A lysine on one strand of the target sits between aspartates from the binder's CDR1 and CDR3, forming a salt bridge with each. The target is a cold shock domain-containing protein from Myxococcia, and the binder is a nanobody (VHH).

Target sequence: MLYGRITKFDAADGLGTVILDDGREIRFSLTACGYFRPEVGKKVRVISLTEGYGGQPKATLIEPDPRVGS

Starting nanobody: QVQLVESGGGLVQAGGSLRLSCAVSGRTASDLDMGWFRQAPGKEREFVAGIIARNGYTYVADSAKGRFTISRDNAKNSVYLQMDSLKPEDTALYYCAADDDSYDPSRGKPIWKLYWGQGTQVTVSS

Backbone model:
């Protein structure tokens, strides 16, 4: 399971960054945020991940971390 | 450059159906993560439905689950939103968005950009 926190989100561009618990930096866009409004500091789970151009990872679907809402 | 043109909006009675189209040019639609968003006056833009490029997986917002379906027609280079069982609260300006991940040889690095269409109005009356 891939868990992390949103560390950047630019509402004008619709682009952001998650830092995973293992330290990897994963980019995302609003197309990945179907279940919530992204904001910096929010803990998330990465449901779907793919390789972007040049092999850089990007999230294709993320959701609020279900462990924090128990 | 990716260009998105939405169409298919209009006035429809509650309980009715509409099919929105998003014509993609500049890239192959199946290479893009795409989604539909909507915005009613005075409200924030909200996600409606999305389709993931790599595997064609689709997902929809809870408010649209069971009523709306996103699909892709590769021959027409287009993405669709089939909206069934429409409600007055579905009234909004609907936008298509595309997540384009490409390489810029002049910069020597990947470029990742989110593109938007101009929107198509959907109005649902009782």
């Amino acid at each position: 399971m891939l868990y992390g926190r949103i560390t950047k989100f630019d509402a004008a561009d619709g682009l952001g960054t998650v830092i995973l618990d293992d330290g990897r930096e994963i980019r995302f866009s609003l197309t990945a945020c179907g279940y919530f409004r992204p904001e910096v500091g929010k803990k998330v789970r990465v449901i779907s991940l793919t390789e972007g151009y040049g092999g850089q990872p990007k999230a294709t679907l993320i959701e609020p971390d279900p462990r924090v809402g128990s | 450059q990716v260009q998105l043109v939405e169409s298919g909006g209009g006035l429809v009675q509650a309980g009715g159906s509409l099919r929105l189209s998003c014509a993609v040019s500049g890239r192959t639609a199946s290479d893009l993560d795409m989604g539909w968003f909507r915005q009613a006056p005075g409200k924030e833009r909200e996600f409606v439905a999305g389709i993931i490029a790599r595997n064609g997986y689709t997902y929809v917002a809870d408010s649209a689950k069971g009523r709306f379906t996103i699909s892709r027609d590769n021959a027409k280079n287009s993405v669709y939103l089939q909206m069934d069982s429409l409600k007055p609260e579905d009234t909004a300006l609907y936008y298509c968005a595309a997540d384009d991940d490409s390489y810029d040889p002049s910069r020597g690095k990947p470029i990742w950009k989110l593109y938007w269409g101009q929107g198509t109005q959907v109005t649902v009356s009782s």

Numbering runs sequentially along each chain, not by an antibody scheme, which makes that lysine target Lys58. All structures here are computed, and every gain or loss in binding is a prediction rather than a measurement. Each round makes a swap in the parent sequence, meaning the best design so far, and is judged against it.

## Round 1: Arg54Ser

Binder Arg54, in CDR2, lies against target Thr50 and hydrogen bonds to it. With serine in its place, the modelled interaction is about as strong as before, and the parent sequence stays. Ser54 only grazes Thr50, which suggests that the arginine's hydrogen bond is worth little overall.

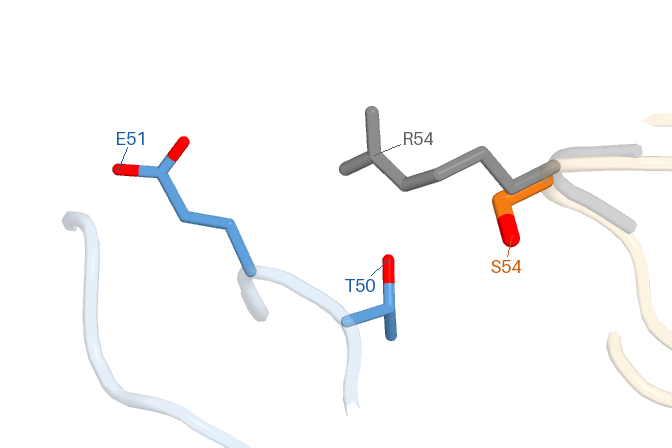
Arg54Ser, with the old side chain in gray, the new one in orange, and target Thr50 and Glu51 in blue. Only one of the repeated predictions is pictured each time, with dashes for its possible hydrogen bonds; the text counts only contacts that most of the models share.

## Round 2: Arg54Met

The same arginine, bonded to target Thr50, now becomes methionine, which is long but uncharged. The result is another tie in silico, and the swap is not kept. Met54 brushes target Ser48, Leu49 and Thr50. Neither charge nor length seems to matter much here.

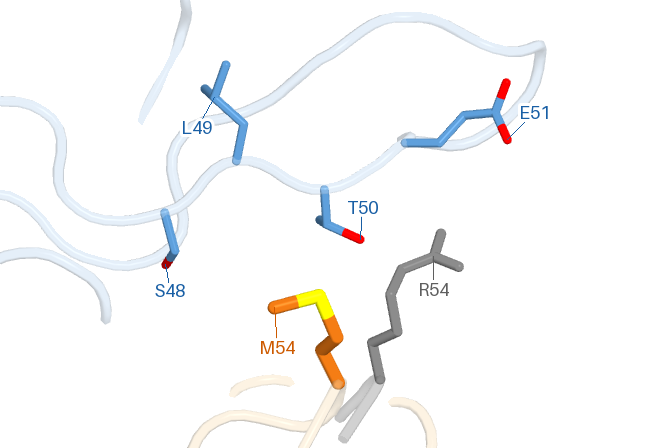
Arg54Met beside target Ser48, Leu49, Thr50 and Glu51.

## Round 3: Trp112His

Trp112, in the binder's CDR3, rests against target Arg27, Phe28 and Lys58. The histidine variant outperforms the start in silico and becomes the parent sequence.

His112 keeps those neighbours and adds target Leu15. Nearby contacts shift too: binder Asp99 and Asp101 settle against target Lys58, and binder Leu114 reaches target Ser29. Asp101 leaves target Gly52 and Tyr53, giving up its hydrogen bond to the Tyr53 backbone. A smaller, more polar ring may let the loop gather more closely around the lysine.

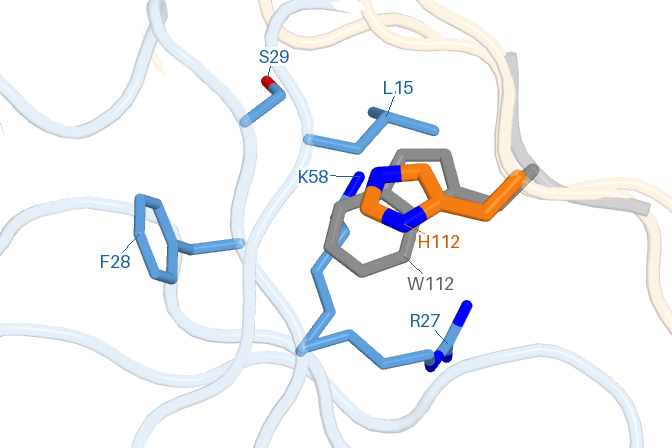
Trp112His among target Leu15, Arg27, Phe28, Ser29 and Lys58.

## Round 4: Leu114Tyr

Binder Leu114, late in CDR3, fits against target Gly14, Ser29 and Leu30. Tyrosine makes the modelled interaction far weaker, so leucine stays. The variant cannot be placed reliably on the target, leaving no new contacts to read. A long ring ending in a hydroxyl may be too much for this space.

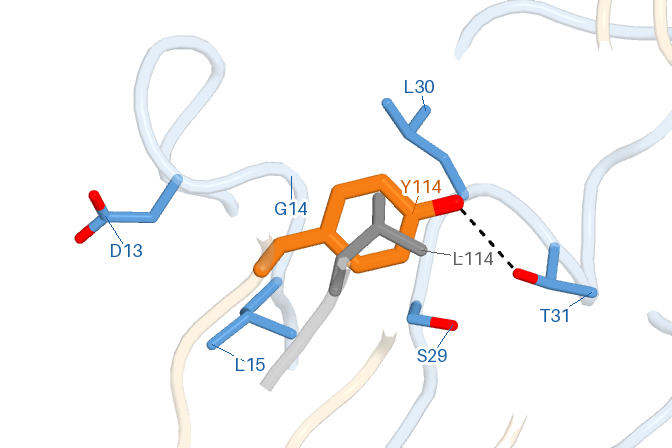
Leu114Tyr with target Gly14, Leu15, Ser29 and Leu30.

## Round 5: Leu114Ile

Isoleucine replaces the same leucine, changing shape but not size next to target Gly14, Ser29 and Leu30. This variant underperforms in silico and is dropped. Ile114 touches the same residues, so the contacts do not explain the loss. Branching closer to the backbone may make for a poorer fit.

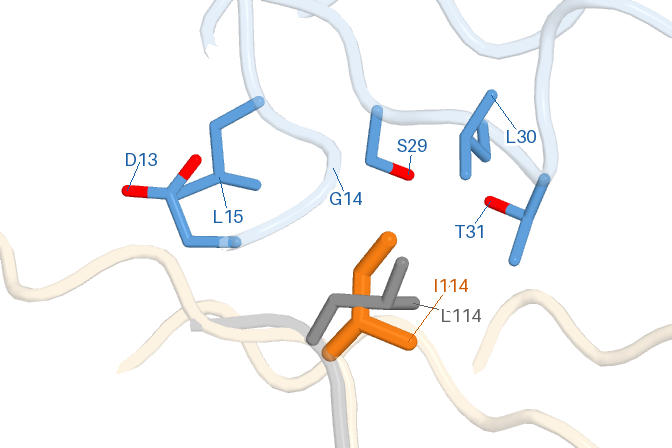
Leu114Ile with target Gly14, Leu15, Ser29 and Leu30.

## Round 6: Ile52Ser

In CDR2, binder Ile52 covers the target's strand residues Thr60 and Leu61. The modelled interaction gets weaker with serine, and isoleucine is retained. Ser52 hardly reaches Thr60 and loses Leu61. Elsewhere, binder Tyr59 parts from target Tyr35, while binder Pro110 picks up target Tyr53. The likely cost is the loss of nonpolar cover over the strand.

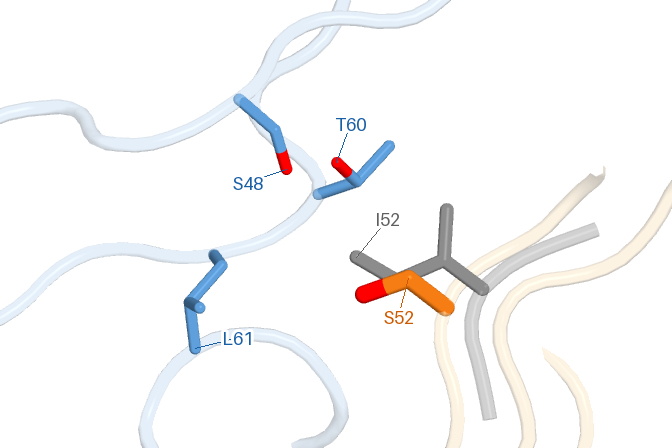
Ile52Ser near target Ser48, Thr60 and Leu61.

## Round 7: Tyr57Phe

Binder Tyr57, also in CDR2, has only glancing contact with target Leu61. Removing its hydroxyl leaves predicted binding essentially unchanged, and the parent sequence stands. Phe57 meets Leu61 just as lightly, though binder Tyr59 loses touch with target Tyr35. The hydroxyl appears dispensable.

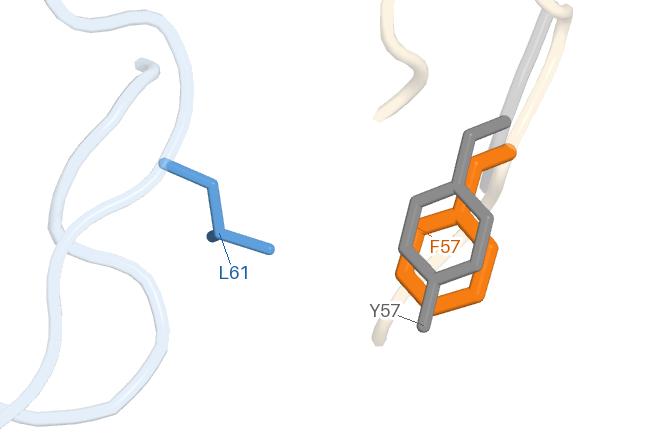
Tyr57Phe next to target Leu61.

## Round 8: His112Phe

Binder His112 sits among target Leu15, Arg27, Phe28 and Lys58, and phenylalanine puts a wholly nonpolar ring there. The swap underperforms in silico, so histidine carries on.

Phe112 holds the same contacts and adds target Ser29. Binder Asp101 returns to target Gly52 and the Tyr53 backbone, and binder Pro110 meets Tyr53. Meanwhile binder Asp99 loses its packing against target Thr31 and Lys58, as does binder Asp33 against target Thr60. This partly resembles the tryptophan arrangement, supporting the idea that larger, greasier rings hold CDR3 in a less favorable position.

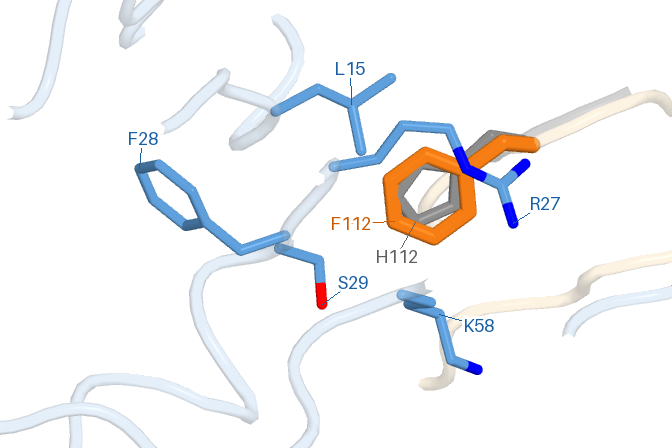
His112Phe among target Leu15, Arg27, Phe28, Ser29 and Lys58.

## Round 9: Pro105Ser

Pro105 lies in the binder's CDR3 and has no lasting contact with the target. Serine performs on a par with it in silico and is not adopted. Ser105 also stays clear of the target, and the loop does not seem to need proline's rigidity at this point.

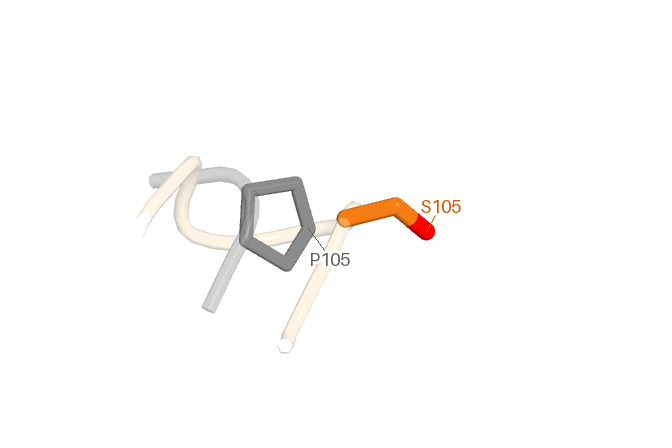
Pro105Ser, with no target residue close enough to be drawn.

## Round 10: Gly35Thr

Binder Gly35, at the end of CDR1, is just within reach of target Thr31. Giving it a threonine side chain weakens the modelled interaction, and glycine remains.

Thr35 does press against Thr31. Binder His112 also gains a hydrogen bond to target Arg27, and binder Pro110 meets target Tyr53. However, binder Tyr59 comes away from target Tyr35, and binder Leu114 from target Ser29. The added bulk may nudge neighbouring parts of the interface out of place.

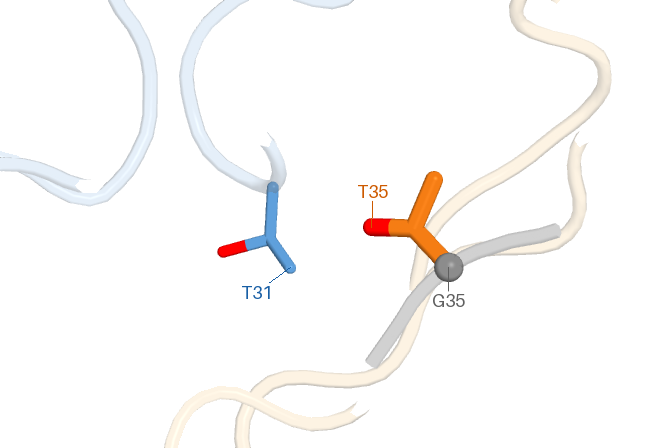
Gly35Thr facing target Thr31.

## Round 11: Ser102Asn

Binder Ser102, in CDR3, skims target Tyr53. Asparagine makes no appreciable difference to predicted binding, so the parent sequence is unchanged. Asn102 is equally marginal against Tyr53, as might be expected when one small polar residue replaces another at the rim of an interface.

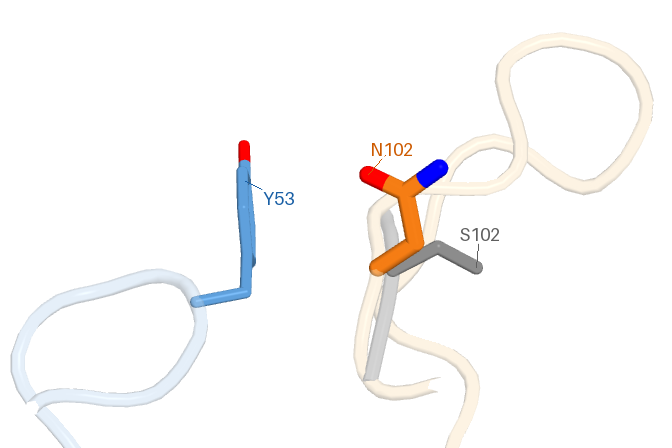
Ser102Asn near target Tyr53.

## Round 12: Asp101Asn

In the parent sequence, CDR3 residue Asp101 forms a salt bridge with target Arg27 and leans on target Lys58. Asparagine keeps its shape but removes its charge. The variant underperforms by a wide margin in silico and is discarded. No dependable bound arrangement emerges, so the reason is an inference: a negative charge probably matters between these basic side chains.

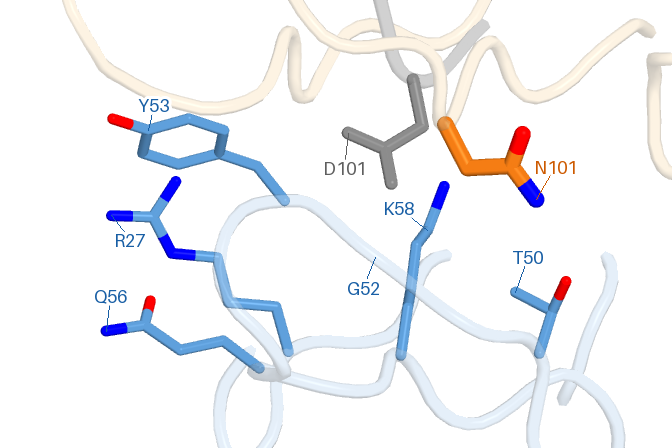
Asp101Asn with target Arg27, Gly52, Tyr53 and Lys58.

## Round 13: Asp101Gly

Glycine removes altogether the binder side chain that meets target Arg27 and Lys58. The modelled interaction gets weaker, and aspartate stays. Gly101 lacks the salt bridge but makes a backbone-to-backbone hydrogen bond with target Tyr53. That partial compensation may be why glycine costs less than asparagine, although both results point to the value of the charge.

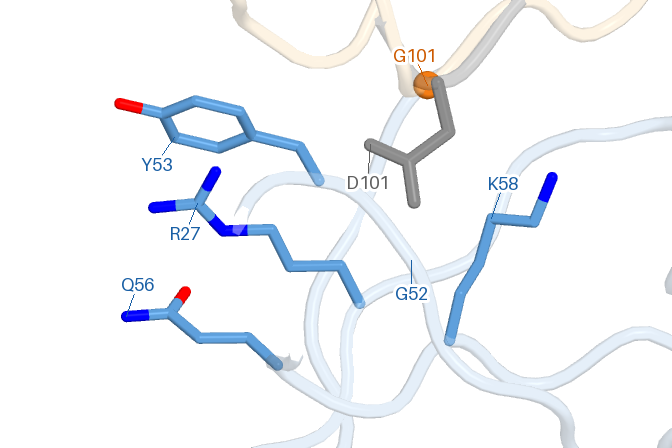
Asp101Gly with target Arg27, Gly52, Tyr53 and Lys58.

## Round 14: Tyr59Val

Binder Tyr59, in CDR2, hydrogen bonds to the backbone of target Thr31 and lies against target Gly34, Tyr35 and Leu61. With valine the modelled interaction gets stronger, and the swap joins His112 in the parent sequence.

Val59 gives up the hydrogen bond yet still touches Gly34, Tyr35 and Leu61. A compact nonpolar side chain seems sufficient for this patch, and accommodating the tyrosine ring may cost more than its hydrogen bond returns.

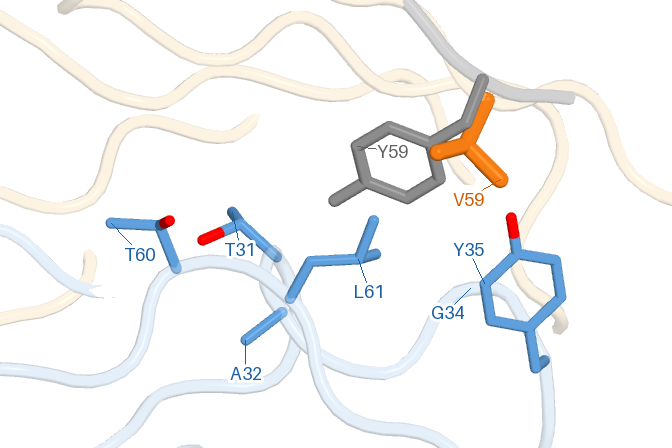
Tyr59Val against target Thr31, Gly34, Tyr35 and Leu61.

## Round 15: Tyr103Arg

Tyr103, in the binder's CDR3, rests on target Tyr53. Arginine outperforms it in silico and is carried forward with His112 and Val59.

Arg103 still lies against Tyr53 and now hydrogen bonds to it as well, while binder Asp99 loses contact with target Thr31. Arginine offers both a broad surface for an aromatic ring and hydrogen bond donors, a combination that plausibly accounts for the gain.

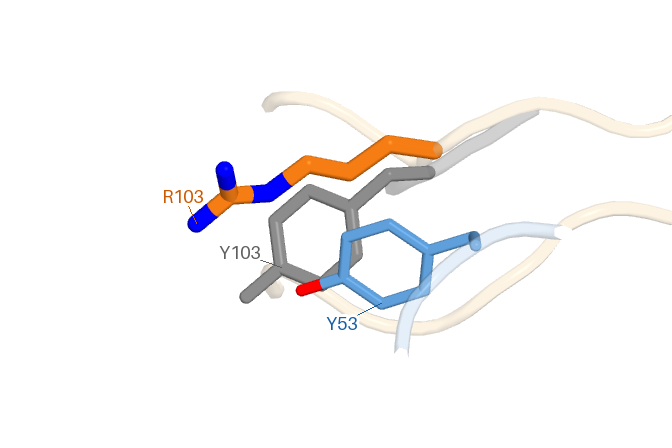
Tyr103Arg alongside target Tyr53.

## Round 16: Leu114Phe

Binder Leu114, still seated on target Gly14, Ser29 and Leu30, becomes phenylalanine. The modelled interaction gets much weaker, and the swap is set aside.

Phe114 keeps those contacts and extends to target Leu15 and Thr31. Binder Glu44 gains packing against target Arg37, and binder His112 a hydrogen bond to target Arg27. Yet binder Asp33, Tyr57 and Asp99 lose their packing against target Thr60, Leu61 and Lys58, respectively. The ring may prop the interface open elsewhere, which would mean that the hydroxyl is not tyrosine's only difficulty here.

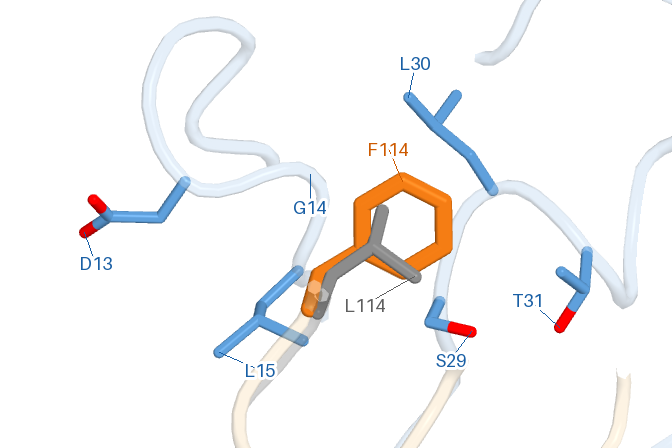
Leu114Phe with target Gly14, Leu15, Ser29, Leu30 and Thr31.

## Round 17: Asp99Phe

Binder Asp99, at the start of CDR3, hydrogen bonds to target Ser29 and forms a salt bridge with target Lys58, fitting closely against both. Phenylalanine underperforms heavily in silico, so aspartate is kept. The prediction yields no trustworthy placement for this variant. Lost charge, a lost hydrogen bond and added bulk could all contribute, and this swap cannot separate them.

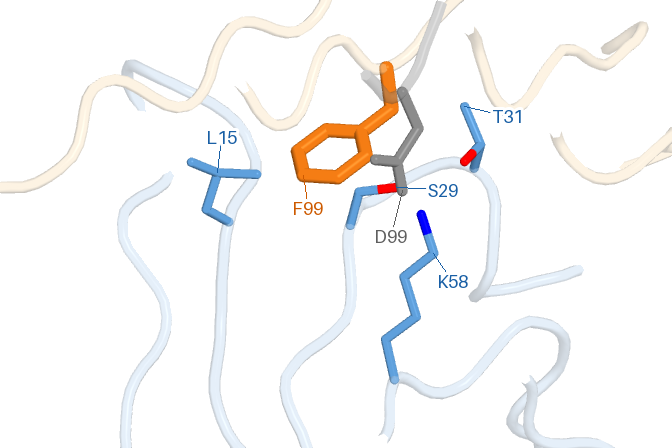
Asp99Phe among target Leu15, Ser29, Thr31 and Lys58.

## Round 18: Leu114Ile

Isoleucine again replaces the binder leucine that contacts target Gly14, Ser29 and Leu30, now in a parent sequence that includes Val59 and Arg103. The modelled interaction becomes far weaker, and leucine stays. Unlike in round 5, no reliable complex is obtained. The direction is the same but the penalty is larger, suggesting that the cost of a shape mismatch depends on the rest of the binder.

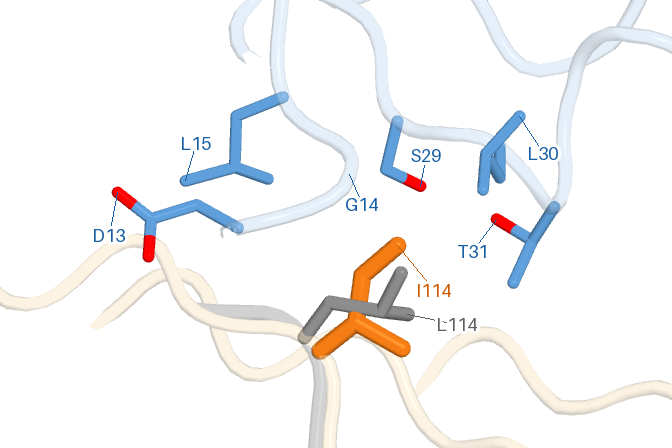
Leu114Ile with target Asp13, Gly14, Leu15, Ser29, Leu30 and Thr31.

## The resulting design

The best design overall is Tyr59Val/Tyr103Arg/Trp112His. It far outperforms the starting nanobody in silico, and its interface is predicted with moderate confidence.

Final sequence: QVQLVESGGGLVQAGGSLRLSCAVSGRTASDLDMGWFRQAPGKEREFVAGIIARNGYTVVADSAKGRFTISRDNAKNSVYLQMDSLKPEDTALYYCAADDDSRDPSRGKPIHKLYWGQGTQVTVSS

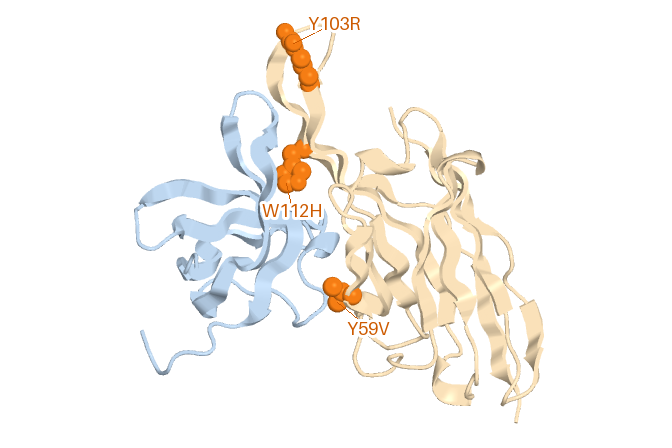
The whole final complex, with the target in pale blue, the binder in pale orange, and the side chains that differ from the start as orange spheres.

## What this target wants

The predictions favor acidic side chains facing the target's basic patch. Binder Asp99 pairs with target Lys58 and binder Asp101 with target Arg27, and every replacement tried for either weakens predicted binding. Binder Asp33 also bridges to Lys58, though no swap tests it. Beside this patch, binder position 112 does better with histidine's small polar ring than with tryptophan or phenylalanine. At binder position 103 the predictions prefer arginine, which both covers target Tyr53 and hydrogen bonds to it.

On the nonpolar patches, they favor aliphatic side chains of matching shape: binder Leu114 against target Gly14, Ser29 and Leu30, binder Ile52 over target Thr60 and Leu61, and binder Val59 against target Gly34, Tyr35 and Leu61. The binder's framework adds untested contacts, with Phe37 and Trp116 on target Leu30, Phe47 on target Gly34, and Glu44 paired with target Arg37. Binder positions 54, 57, 102 and 105 are indifferent to the swaps tried.

The changes to avoid in the binder, according to these predictions, are removing the charge at 99 or 101, shrinking Ile52 to a small polar residue, adding bulk at Gly35, and putting an aromatic or beta-branched side chain at 114, even one that touches more of the target.